Interviewer: The target is an ASCH domain-containing protein from unclassified Elusimicrobiota: MLECVFGWYGDNDLGERLIGLILSGGKTATACPIYDPPEAAVGERMAILDKAGRQRAVIRITRQEIRKWRDFDADLAGRIGMSLEELGHALPAANSRELSPDEELRVTYFQLVP

The starting design is a 63-residue minibinder: MLTELERRFLERKRRVKEEMIAEGVGERVIAVFDRKAERILEAYREGNRRAAENLERWFYGQI

Modelled complex:
């Protein structure tokens, strides 16, 4: 089973908040640059790890799409677990760079596995 | 033979890994980081221009 880690060193506990949103049903999507390692295929599971390497959840991939940065909207940001304004700061910070409006990102949708 | 961009990327990867170890980040998490770094370098070597643009600036977390 492939593994996914939310957050990064120095993220001010953002990773823990995102895991909490996954567990509560408030987060059902994630986004990353298309060159990042691919997530599991649609229908497959991933283990969600915290920064200590402990498994906190299992998710199943339900859909994947490519979307340009400029086309991110409030609905998708909400599925990711934040407002569009928050995402506009968080995703560049998570990637240590600005994102151009034309950059294509892989959006992965998922559901918590009970 | 490494390009200058590859050399700086590998140096940054090493420093970040050392910082993660010093902060007590788990080995499974470090392995996820290593796989992501390897994938970016691989994409660069295959000619992916976006990976080339991101090599020097690459550091990330999942959100």

How does it sit?

Designer: Every structure and binding outcome here is computed, not measured. The binder's second helix lies against the target's E3, V5, Y35 and D36, and the loop before it bonds to the backbone of target K51. The first helix meets target Y9, the third meets target Y35, and the tail tucks I63 among hydrophobic target residues, including L18 and L91.

Interviewer: What does R28->F do in the second helix?

Designer: The arginine forms a salt bridge with target E3 and rests against target L49. Predicted affinity falls sharply. The model cannot place this binder reliably, perhaps because phenylalanine offers the glutamate no charge to pair with.

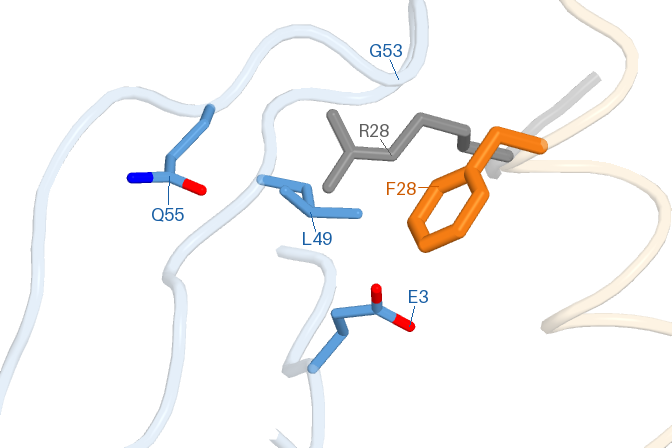
R28->F near target E3, L49 and G53, with the old side chain gray, the new one orange and target residues blue. Here and below, any dashes link polar atoms that lie close in one sampled model; a bond that most other predictions lack is treated as absent in the text.

Interviewer: And Y60->P, in the tail?

Designer: The tyrosine only grazes target W8, D36, A94 and N95. The replacement is predicted to be beneficial, and this design becomes the parent sequence. Proline settles against target Y9, and its ring may hold the tail in a useful bend.

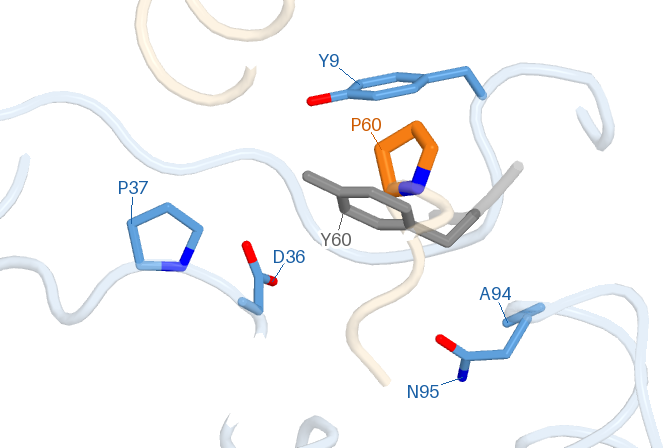
Y60->P with target Y9, D36, A94 and N95.

Interviewer: What about G61->S next door?

Designer: In the parent sequence, this glycine brushes target A94. With serine, the design is less likely to bind, by the model. Serine contacts target W8 and hydrogen-bonds to the A94 backbone, but binder Q62 loses its backbone bond to target G7. Making room for a side chain may distort the tail.

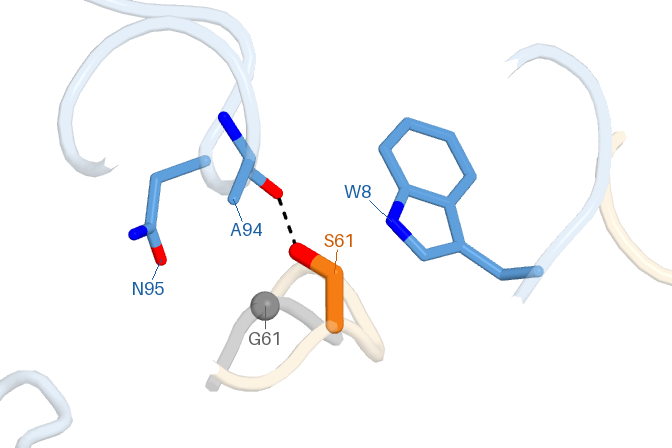
G61->S with target W8, A94 and N95.

Interviewer: How does R28->Y fare?

Designer: Besides meeting target E3 and L49, the arginine now hydrogen-bonds to the backbone of target G53. Tyrosine is predicted to be strongly deleterious. No dependable binding arrangement emerges, suggesting that a hydroxyl cannot stand in for the charged group.

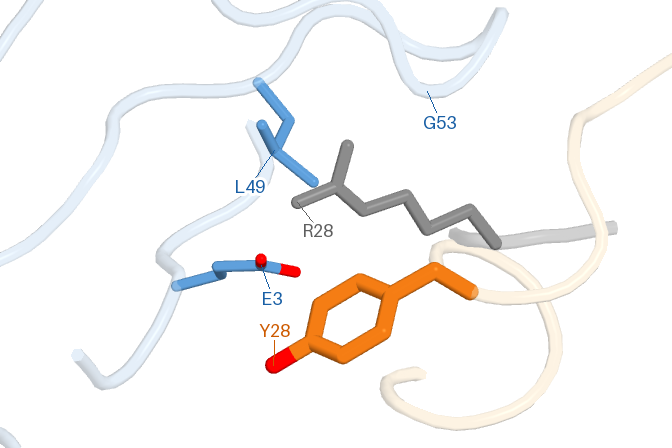
R28->Y with target E3, L49 and G53.

Interviewer: What happens with F59->I in the tail?

Designer: Phenylalanine lies against target W8, N95 and S96. Predicted affinity falls. Isoleucine only skims the latter two, and the bond from binder Q62 to target G7 disappears. The shorter, branched side chain probably cannot cover the same surface.

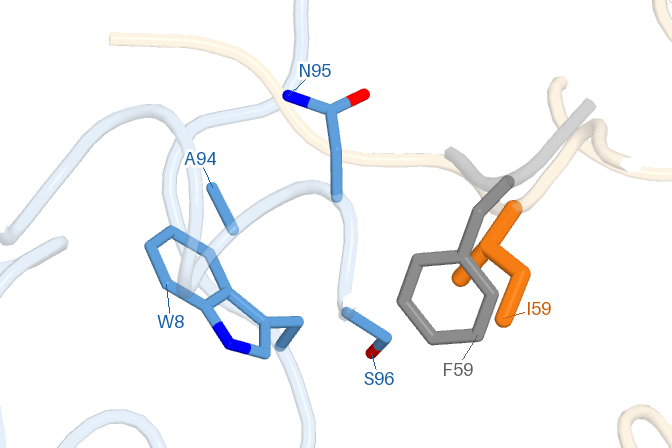
F59->I with target W8, N95 and S96.

Interviewer: And G24->L, in the loop after the first helix?

Designer: Glycine makes only glancing contact with target K51. By the model, leucine makes binding less likely. It finds no lasting partner, and distant contacts loosen, including binder F59 against target W8. The turn may need glycine's backbone freedom.

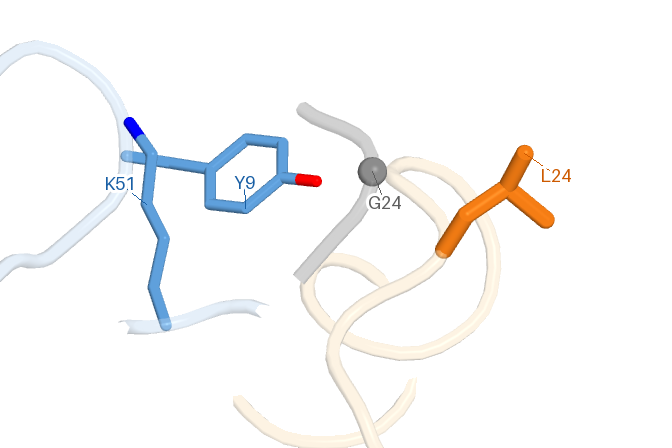
G24->L with target Y9 and K51.

Interviewer: What does R57->H do in the third helix?

Designer: This arginine leans on target Y35. Histidine is predicted to be deleterious. It meets target R97 instead, while binder M20 leaves target Y9. Histidine may lack the reach to cover Y35 on the target.

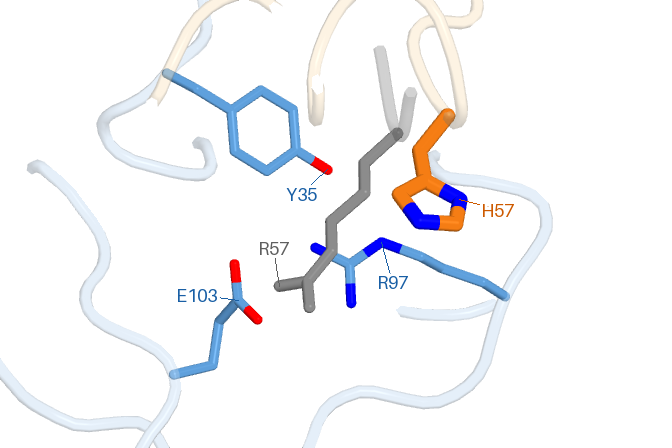
R57->H with target Y35, R97 and E103.

Interviewer: How about R28->M?

Designer: This replaces the arginine that engages target E3, L49 and G53. Predicted affinity falls steeply. Methionine hardly reaches the first two and makes no salt bridge. Since neither a flexible hydrophobic chain nor an aromatic ring substitutes, arginine's charge and hydrogen bonding probably matter most.

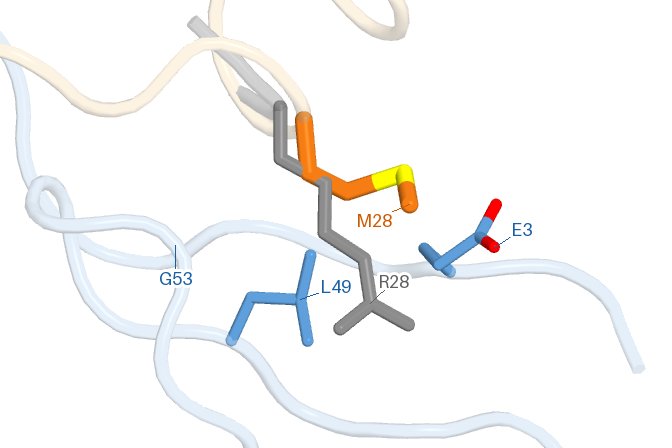
R28->M with target E3, L49 and G53.

Interviewer: And R57->P?

Designer: The parent sequence has this arginine against target Y35. The proline design is less likely to bind, by the model. Proline makes no consistent contact, and binder G26 loses its bond to target K51. Like histidine, it gives up the tyrosine contact, and it may also distort the helix end.

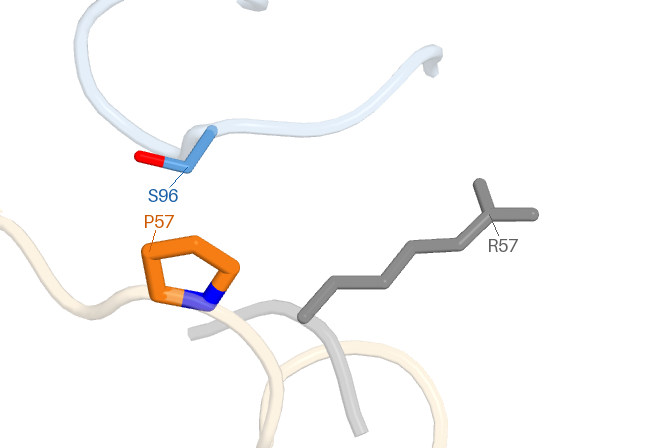
R57->P near target S96, with the old binder laid onto the new pose.

Interviewer: What comes of P60->I?

Designer: Proline rests on target Y9. With isoleucine, predicted affinity falls. The new side chain has no stable partner, and binder G26 and R39 lose hydrogen bonds to the target backbone. Hydrophobic bulk alone seems not to reproduce proline's shape.

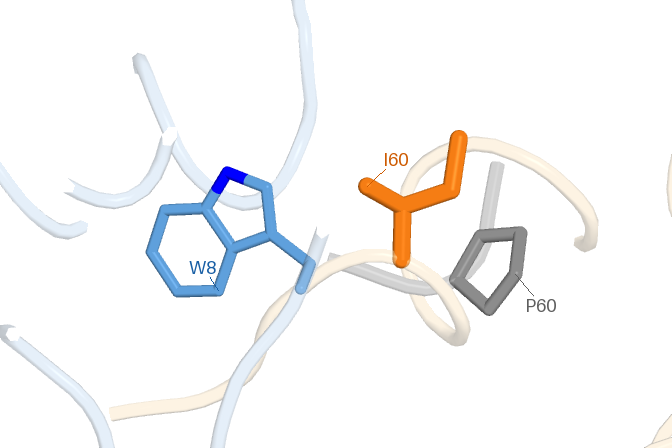
P60->I near target W8, with the old binder laid onto the new pose.

Interviewer: And E23->D, in the first helix?

Designer: Glutamate hydrogen-bonds to target K51 through its own backbone. The replacement is predicted to be neutral, so the parent sequence stays. Aspartate keeps both the bond and the charge, which may be why the shortening matters little.

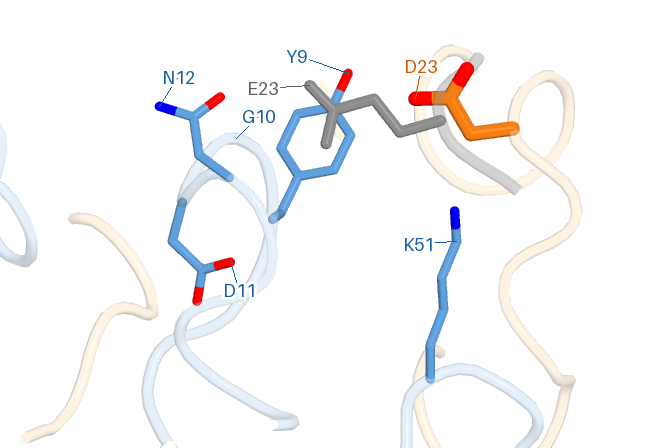
E23->D with target Y9, G10 and K51.

Interviewer: What about V29->I, in the second helix?

Designer: Valine sits against target V5 and K51. The design is far less likely to bind, by the model. Isoleucine adds contacts with target L49 and G53, but the bond from binder G26 to target K51 goes, as does the salt bridge from binder K36 to target E39. One extra carbon may wedge a snug interface apart.

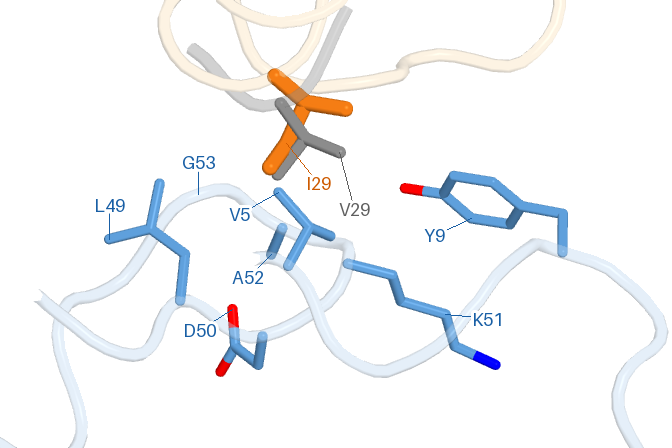
V29->I with target V5, L49, K51 and G53.

Interviewer: How does G26->R turn out?

Designer: This loop glycine bonds backbone to backbone with target K51. Predicted affinity falls. Arginine touches target A52 but loses that bond, which may depend on a conformation that glycine adopts more easily.

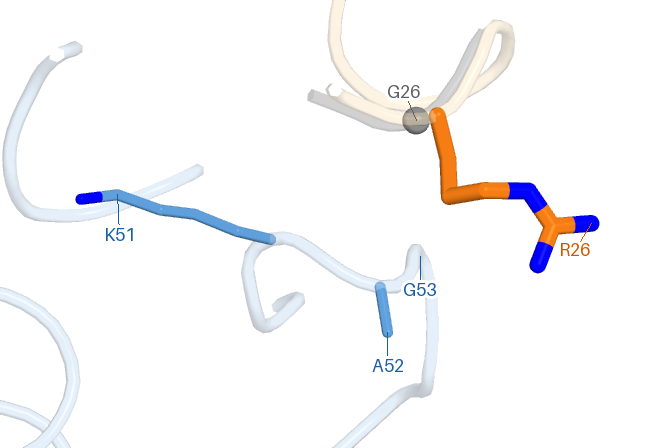
G26->R with target K51, A52 and G53.

Interviewer: And K36->Q, in the second helix?

Designer: Lysine forms salt bridges with target D36 and E39. Predicted affinity is essentially unchanged, and the parent sequence keeps lysine. Glutamine only brushes target D36, but binder R39 bonds to the backbone of target P37 and binder R57 pairs with target E103, possibly compensating.

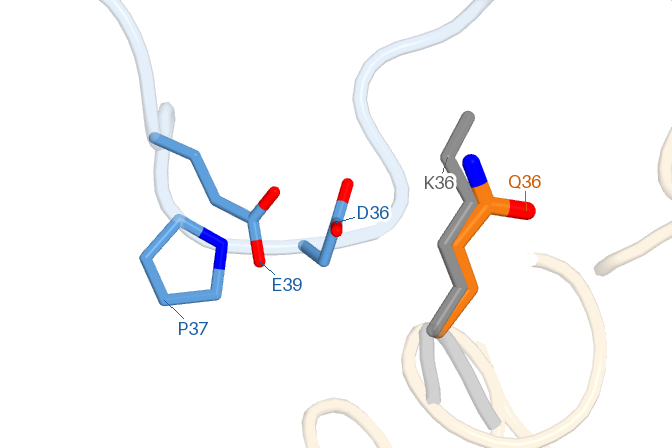
K36->Q with target D36, P37 and E39.

Interviewer: What does G61->T do?

Designer: The glycine lightly touches target A94. Threonine is predicted to be deleterious. Like serine, it lies against target W8 and A94 while binder Q62 loses its backbone bond to target G7. That shared loss suggests the tail's backbone fit outweighs added side-chain contact.

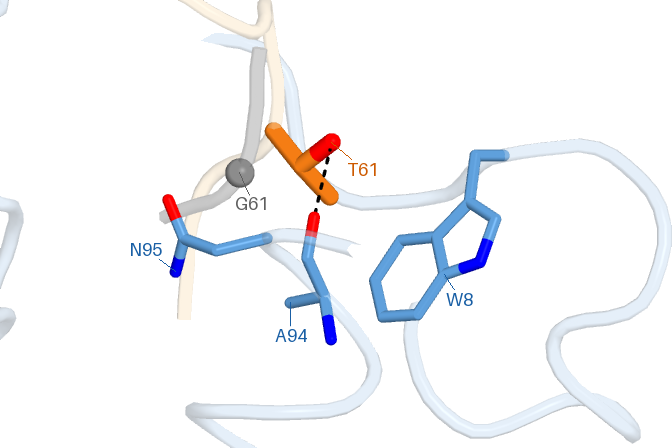
G61->T with target W8, A94 and N95.

Interviewer: And P60->A?

Designer: Proline's partner is target Y9. Alanine makes binding much less likely, by the model. It holds no lasting contact, and binder R28 no longer rests against target G53. Proline's constrained backbone may be what tyrosine, isoleucine and alanine all lack, though the contacts don't explain the size of this drop.

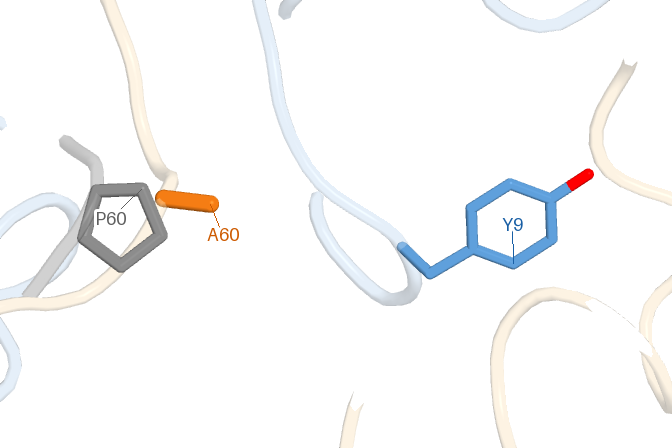
P60->A with target Y9.

Interviewer: What happens with R50->L, in the third helix?

Designer: This arginine has no regular partner on the target. Predicted affinity rises, and leucine joins P60 in the parent sequence. It lies against target Y35, probably giving that aromatic ring a compatible hydrophobic surface.

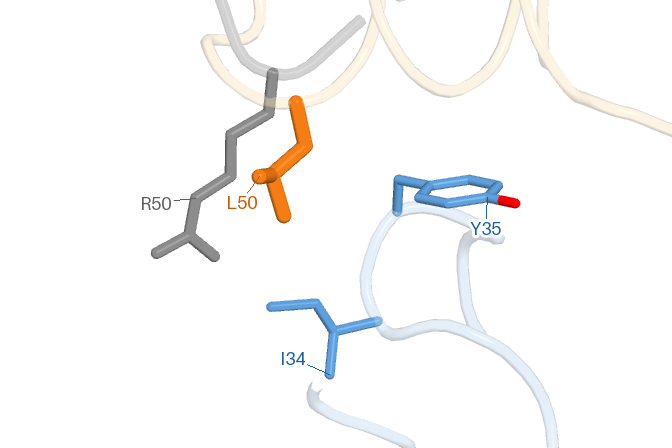
R50->L with target I34 and Y35.

Interviewer: And N54->A, one turn along?

Designer: Asparagine touches target Y35 and hydrogen-bonds to its backbone. The replacement is predicted to be beneficial and enters the parent sequence. Alanine keeps the contact without the bond, while binder W58 gains a hydrogen bond to target D36 and binder K36 meets target P37. A smaller side chain may let the surfaces settle closer.

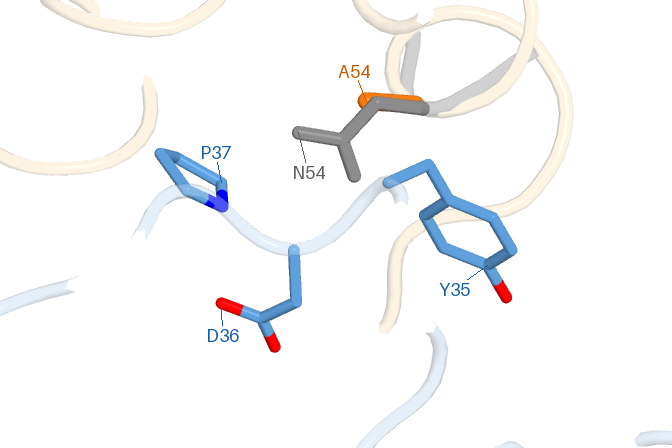
N54->A with target Y35, D36 and P37.

Interviewer: What about M20->R, in the first helix?

Designer: Methionine lies against target Y9. Predicted affinity falls sharply, so methionine stays. Arginine still reaches that tyrosine, and binder V25 joins it, but binder V16 and E19 lose their hold, including a hydrogen bond from E19. The charge may disrupt the cluster around the ring.

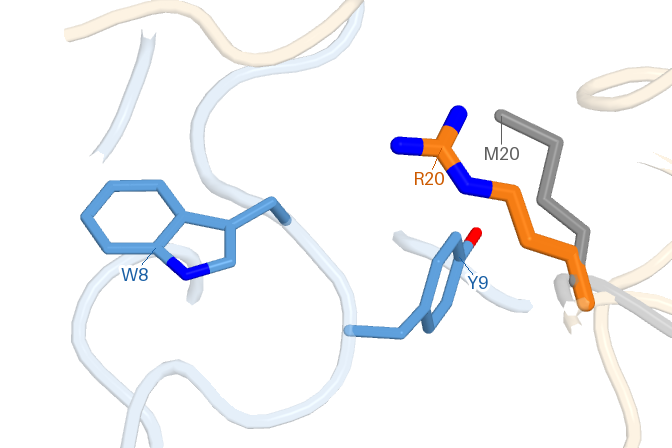
M20->R with target W8 and Y9.

Interviewer: Which design comes out best overall?

Designer: The one carrying Y60->P + R50->L + N54->A. Its predicted affinity is far above the starting design's, and its interface is modelled with confidence. Its sequence is: MLTELERRFLERKRRVKEEMIAEGVGERVIAVFDRKAERILEAYREGNRLAAEALERWFPGQI

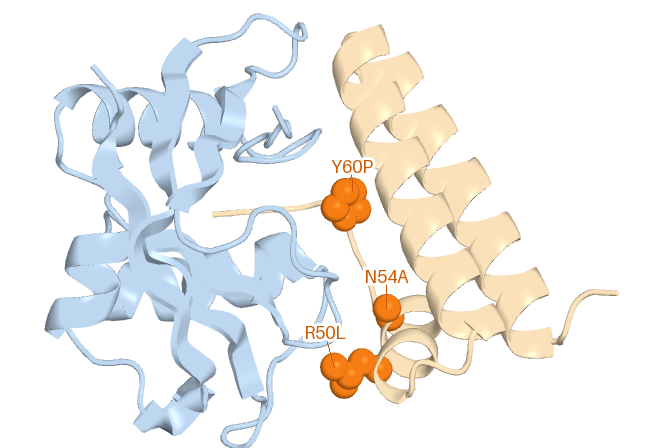
The whole final complex, with the target pale blue, the binder pale orange and the side chains that differ from the start as orange spheres.

Interviewer: So what does this target want from a binder?

Designer: The predictions favor arginine at binder position 28, pairing with target E3 and bonding to target G53, beside a compact valine at 29. Around target Y35, they favor leucine at 50, a small alanine at 54 and a long arginine at 57. Target Y9 is best served by the binder's M20 and P60, and target W8, N95 and S96 by an aromatic ring at 59.

They also favor keeping the binder's loop glycines at 24, 26 and 61, and the backbone bonds to target K51 and G7. There is some latitude for aspartate at binder position 23 or glutamine at 36. They disfavor an uncharged residue at 28, extra bulk at 29, arginine at 20, histidine or proline at 57, and new side-chain contacts that come at the cost of backbone pairing.